Q: The target is an ABC transporter from Pseudomonadota, or possibly one domain of it, and the binder is a 67-residue minibinder.

Target: MADDADRRVVIAPAHDPDNSLVSEELPLRANLSVLENIAIVPQYRHNMAYEQAADLAWTLLVRLNRSDCAFKRDPDLSHEERFVAKLLRAVIRAPSIIFIDRPALLLPDTHYPPFVSATLDGVADKINECWIVDYSWNEPLYAPR

Starting design: MKKDSVIKVKVIEEDEDGNIKTKDFSFDLNDEEDVKKLSELLASAPSSYPIIIRFGGILLYKYKKKN

The predicted pose of the binder on its target:
């Protein structure tokens, strides 16, 4: 099917070091909590001490009212909790562009376009630019209210 | 391979009364004026409106910041 090839062309810029990807294809590290998955990013990218990195990650979780999942690990997460963890992992590195790849796979039980928008609104000041990549047949889900 | 160089762009607007308006555009990427117009559209339709781009079977939706 040419759609998958077209998708790979469209998301290729997400692999640029200045950009971030939120995708089913980028799992959380199962041996780390949500907090640790987010905090590890500034630790290795900027040699930030764990305490400072964890404080940044915690602040982001609190902004989204998701601090209750901070110490859960991947198997215990709901789909929405996992999406938030992946999003904040992408956000914390202050990327130029965030690509959210096929949110239907990330959020199979959710009316995801308004959920994704509302979640992004909670951290909008940390986002420079964000694109959702989907299949054209899902366009009706993005209909305005 | 015979690939369409035309992309379709939909800008979705909500006026102050809550009415939804859709503006549709087509741009030929082989046409320099169309490329310029596309760039101007993307730059001029900033945080106020979501943008949908259709490229083959793929949809790209630009997140609209709310303030």
């Amino acid at each position: 099917m040419a759609d998958d090839a077209d998708r790979r062309v469209v998301i290729a810029p997400a692999h640029d070091p200045d950009n971030s990807l939120v995708s089913e294809e980028l799992p959380l590290r199962a041996n780390l909590s949500v907090l640790e998955n987010i905090a590890i990013v500034p630790q290795y990218r900027h040699n930030m001490a764990y305490e400072q990195a964890a404080d940044l990650a915690w602040t982001l979780l609190v902004r989204l009212n998701r601090s209750d999942c901070a110490f859960k690990r991947d198997p215990d997460l709901s789909h929405e909790e996992r999406f938030v963890a992946k999003l904040l992992r992408a956000v914390i590195r202050a990327p130029s562009i965030i690509f959210i790849d096929r949110p239907a796979l990330l959020l199979p039980d959710t009316h995801y376009p308004p959920f994704v928008s509302a979640t992004l609104d909670g951290v909008a000041d940390k986002i420079n630019e964000c694109w959702i990549v989907d299949y054209s047949w899902n366009e009706p889900l993005y209909a305005p209210r | 391979m015979k690939k369409d160089s035309v992309i379709k762009v939909k800008v979705i607007e909500e006026d102050e009364d809550g009415n939804i308006k859709t503006k549709d555009f087509s741009f030929d990427l082989n046409d320099e004026e169309d490329v310029k117009k596309l760039s101007e559209l993307l730059a001029s339709a900033p945080s106020s409106y979501p943008i949908i781009i259709r490229f083959g079977g793929i949809l790209l939706y630009k997140y609209k910041k709310k303030n």

How does this design sit?

A: The structures, like the effect of every substitution, are computed predictions rather than measurements. The binder's fourth strand, Ile58 to Lys62, pairs with the target strand carrying Trp131, Ile132 and Asp134. Binder Tyr63 rests against target Leu120 and Cys130, while binder Lys10 and Arg54 form salt bridges with target Glu139.

Q: With that as the parent sequence, do you estimate that phenylalanine in place of binder Ile52 strengthens, weakens or preserves binding?

A: Preserves it, by this estimate. Isoleucine only grazes target Glu139 and Tyr142. The larger ring settles against both, without evident benefit.

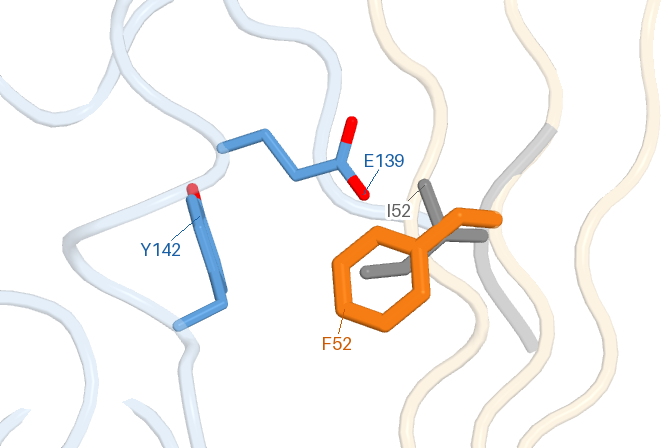
Phenylalanine (orange) in place of Ile52 (gray), with target Glu139 and Tyr142 (blue). Dashes in these pictures mark polar contacts in a single prediction; some don't hold up in repeat predictions, and the text doesn't count them.

Q: Which way does affinity shift with valine in place of Ile51 and asparagine in place of Leu59?

A: Neither way; predicted affinity is about unchanged. Val51 sits more firmly against target Trp131. Asn59 trades leucine's packing for contact with target Ser136 and a hydrogen bond to Glu139, keeping the backbone bond to Asp134.

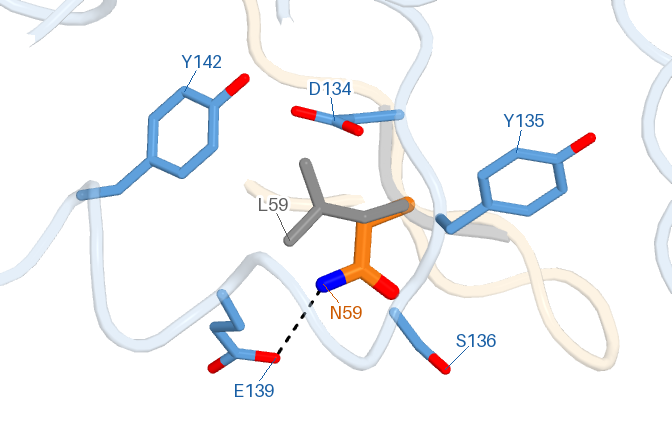
Asparagine in place of Leu59, with target Asp134, Ser136 and Glu139.

Q: Is the mutant with tyrosine in place of Lys66 predicted to improve on the parent sequence?

A: No, it is roughly equal. This loop residue moves from target Asp121 to Ala124, apparently an even exchange.

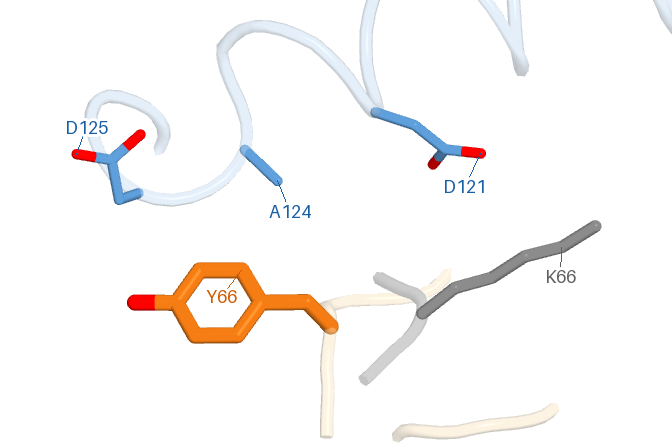
Tyrosine in place of Lys66, with target Asp121 and Ala124.

Q: Does isoleucine in place of Leu59 leave binding unchanged?

A: Yes, essentially, as modelled. The similarly hydrophobic isomer keeps the strand pairing, still lies against target Asp134, Glu139 and Tyr142, and also meets Ser136.

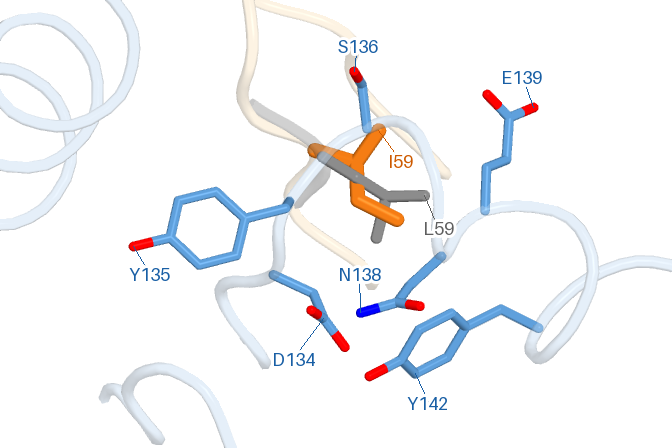
Isoleucine in place of Leu59, with target Asp134, Ser136 and Tyr142.

Q: Are valine in place of Ile12, valine in place of Ile52 and glutamate in place of Ile58 tolerated together?

A: No, predicted affinity falls sharply, and the mutant cannot be placed reliably. In the parent sequence, Ile12 touches target Pro144, and Ile58 nestles among target Asp6, Arg7, Val10 and Tyr135. Burying a negative charge there could be costly, though the shorter valines may contribute.

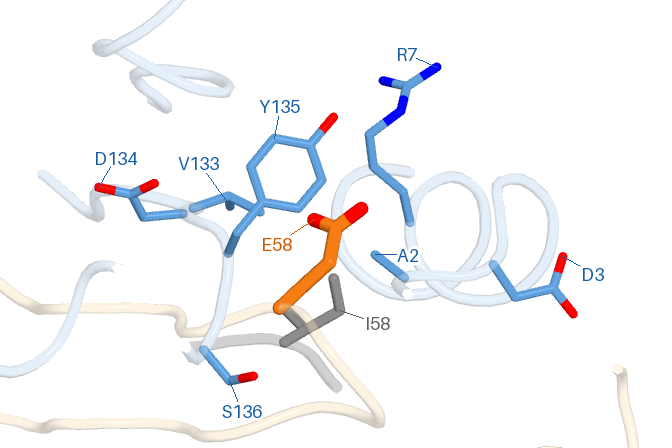
Glutamate in place of Ile58, with target Asp3, Arg7 and Tyr135.

Q: Is binding worse or better with glutamate in place of both Lys62 and Tyr63?

A: Far worse, by prediction, with no dependable binding arrangement. Lys62 normally lies on target Trp131, while Tyr63 covers target Leu120 and hydrogen-bonds to Asp121. Losing the ring and adding negative charge near that aspartate are plausible causes.

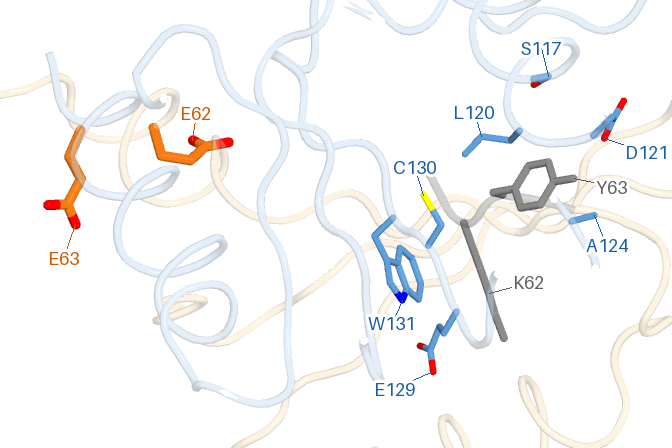
Glutamate in place of Lys62 and Tyr63, overlaid on the parent's pose, with target Leu120, Asp121 and Trp131.

Q: What is your estimate for alanine in place of Leu59 with arginine in place of Leu60?

A: They greatly weaken predicted binding and leave the binder's position uncertain. Leu60 fits against target Val10 and Trp131, a hydrophobic patch probably unsuited to arginine. Alanine also removes most of the Leu59 side chain, so neither substitution can be blamed alone.

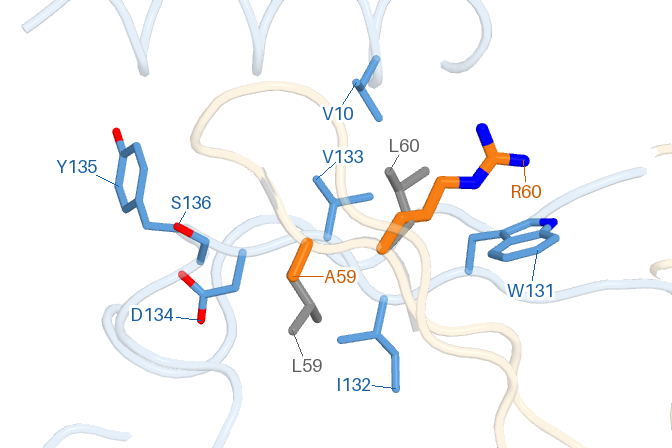
Alanine in place of Leu59 and arginine in place of Leu60, with target Val10, Trp131 and Asp134.

Q: Predict the direction in which arginine in place of Lys10 shifts affinity.

A: Neither direction; affinity is expected to hold. Either positive side chain forms the salt bridge with target Glu139.

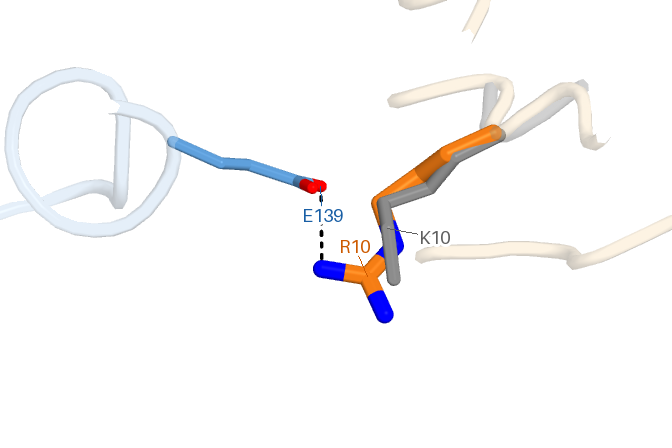
Arginine in place of Lys10, with target Glu139.

Q: Is the mutant with tryptophan in place of Ile20 and glutamate in place of Lys62 a predicted improvement?

A: No, roughly equal. Trp20 keeps the contact with target Pro144, and Glu62 stays on target Trp131 despite the like charge of nearby target Glu129. This suggests that replacing Tyr63 is the main problem in the double-glutamate mutant.

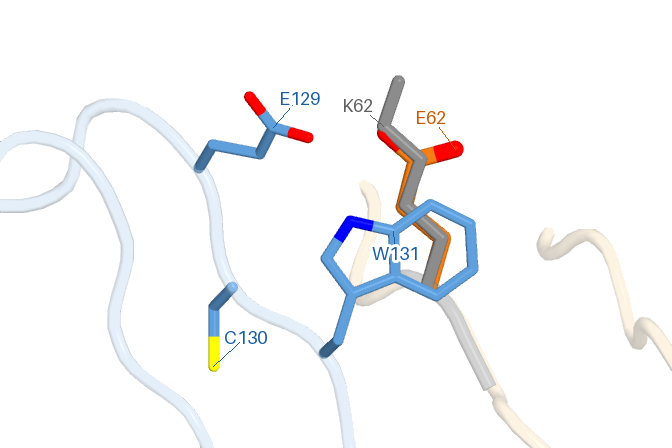
Glutamate in place of Lys62, with target Glu129 and Trp131.

Q: Do threonine in place of Lys10 and tryptophan in place of Gly56 leave binding unchanged?

A: Yes, about unchanged in the prediction. Thr10 loses the salt bridge to target Glu139, while Trp56 exchanges a backbone hydrogen bond to target Ser136 for packing against Asp6 and Val9. The effects may be small or may cancel.

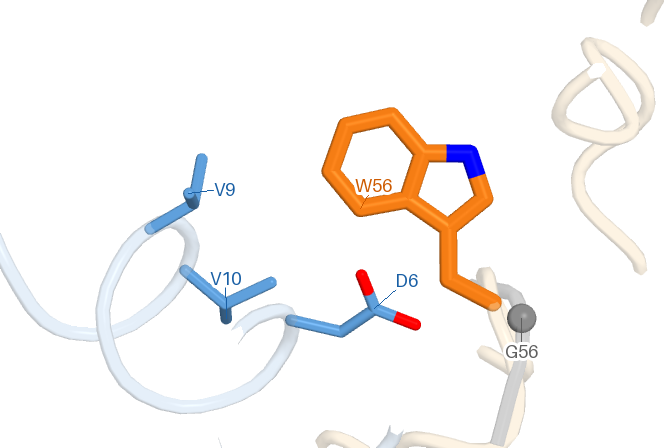
Tryptophan in place of Gly56, with target Asp6 and Val9.

Q: Is leucine in place of Ile53 tolerated without loss of affinity?

A: Yes, with similar computed affinity. Both offer target Trp131 a hydrophobic side chain of the same size.

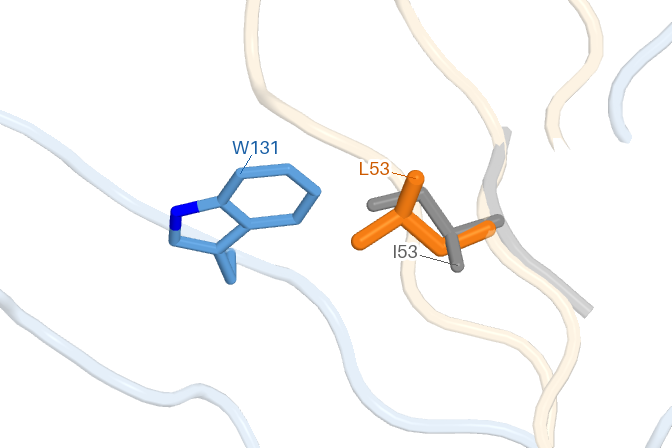
Leucine in place of Ile53, with target Trp131.

Q: Is binding worse or better with histidine in place of Lys3?

A: Neither, as modelled. Neither residue engages the target consistently from this loop. The starting design remains the parent sequence.

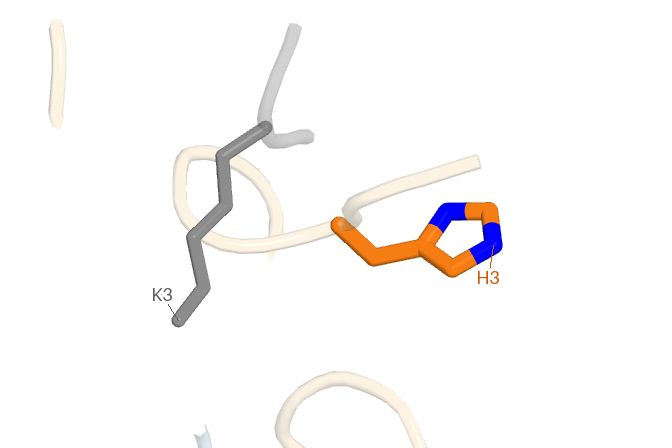
Histidine in place of Lys3, with the parent overlaid on the mutant's pose and no target residue near enough to draw.

Q: Would arginine in place of Lys3 and tryptophan in place of Tyr63 strengthen, weaken or preserve binding?

A: Strengthen it, by this estimate, so this mutant becomes the parent sequence. Arg3 forms a salt bridge with target Asp6. Trp63 gives up tyrosine's hydrogen bonding to target Asp121 but keeps the backbone bond to Cys130, and spreads beyond Leu120 onto Ser117, Ala124 and Ile127. The broader ring may suit this partly hydrophobic surface, though either substitution could supply the gain.

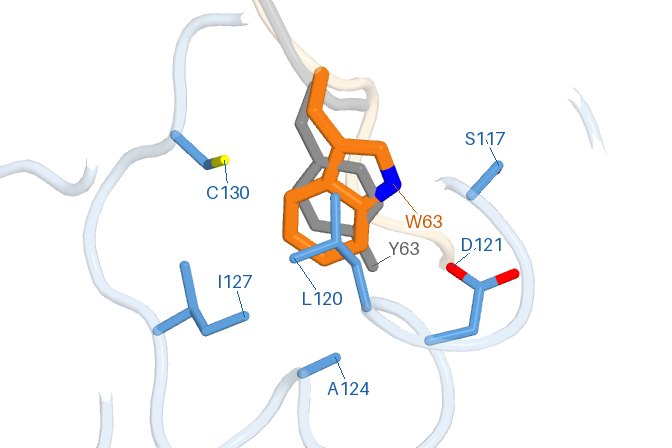
Tryptophan in place of Tyr63, with target Leu120, Ala124, Ile127 and Cys130.

Q: In which direction does arginine in place of Lys62 shift affinity?

A: Upward; predicted affinity rises, and Arg62 joins the parent sequence. Lysine touches target Glu129 and Trp131, whereas arginine keeps only Trp131. Its flat, charged group may suit the aromatic ring, but the contacts alone do not explain the gain.

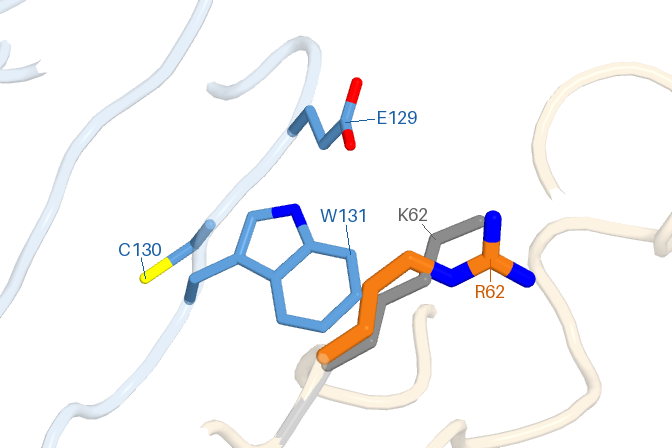
Arginine in place of Lys62, with target Glu129 and Trp131.

Q: Is methionine in place of Leu59 predicted to improve on that parent sequence?

A: No, it is about level, so leucine stays. Flexible methionine retains leucine's contacts and adds target Ser136, much as isoleucine does.

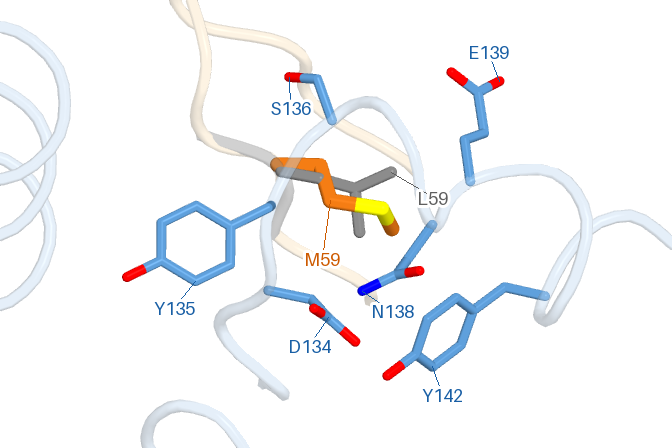
Methionine in place of Leu59, with target Asp134, Ser136 and Tyr142.

Q: Do tyrosine in place of Pro50, phenylalanine in place of Ile52 and tryptophan in place of Ile58 leave binding unchanged?

A: No, predicted binding goes up, and all three are kept. Tyr50 reaches target Pro144, where proline has no stable contact, and Phe52 adds target Ala143. Trp58 leaves target Val10 but extends to Ala2, Arg102 and Asp134, and hydrogen-bonds to the backbone of Asp3. Wider aromatic coverage may explain the gain. Phe52 alone is neutral in the starting design, which points toward the other substitutions or the combination.

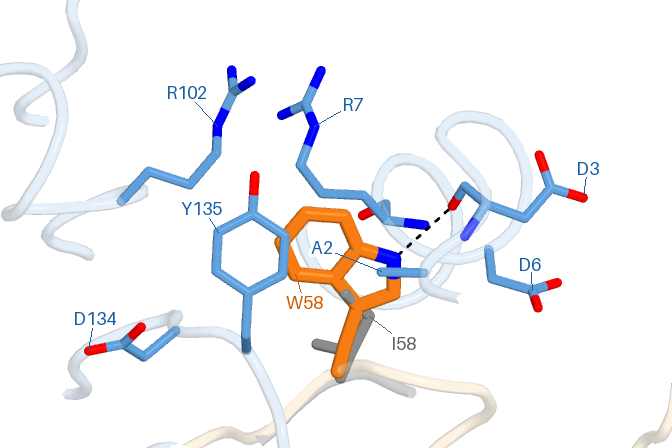
Tryptophan in place of Ile58, with target Asp3, Arg7, Arg102 and Tyr135.

Q: Which design is best overall?

A: That latest mutant, predicted to bind far better than the start, with a confidently modelled interface. It carries Arg3, Tyr50, Phe52, Trp58, Arg62 and Trp63.

Final design: MKRDSVIKVKVIEEDEDGNIKTKDFSFDLNDEEDVKKLSELLASAPSSYYIFIRFGGWLLYRWKKKN

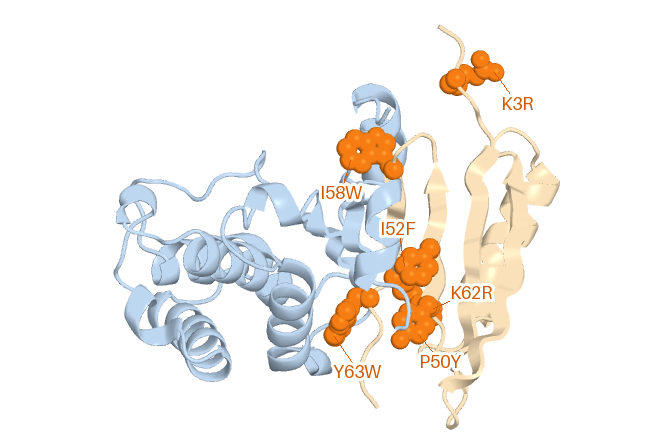
The final complex, with the target pale blue, the binder pale orange and the substituted side chains as orange spheres.

Q: What does this target want from a binder?

A: The predictions favor backbone pairing along target Cys130 to Ser136, supported by large side chains. In the best design, binder Trp58 meets the target's N-terminal helix, Trp63 covers the surface around target Leu120, and Tyr50 and Phe52 lie toward target Tyr142 to Pro144, although these gains all come in combinations. Binder Arg62, against target Trp131, helps as a single substitution.

They also favor keeping binder positions 53 and 60 hydrophobic beside that tryptophan. Binder position 59 accepts leucine, isoleucine, methionine or asparagine, and the Lys10 salt bridge appears replaceable. They argue against glutamate at binder position 58 or 63, and against arginine at 60 together with alanine at 59. Those losses also come from combined substitutions, but each puts charge where a hydrophobic or aromatic side chain fits against the target.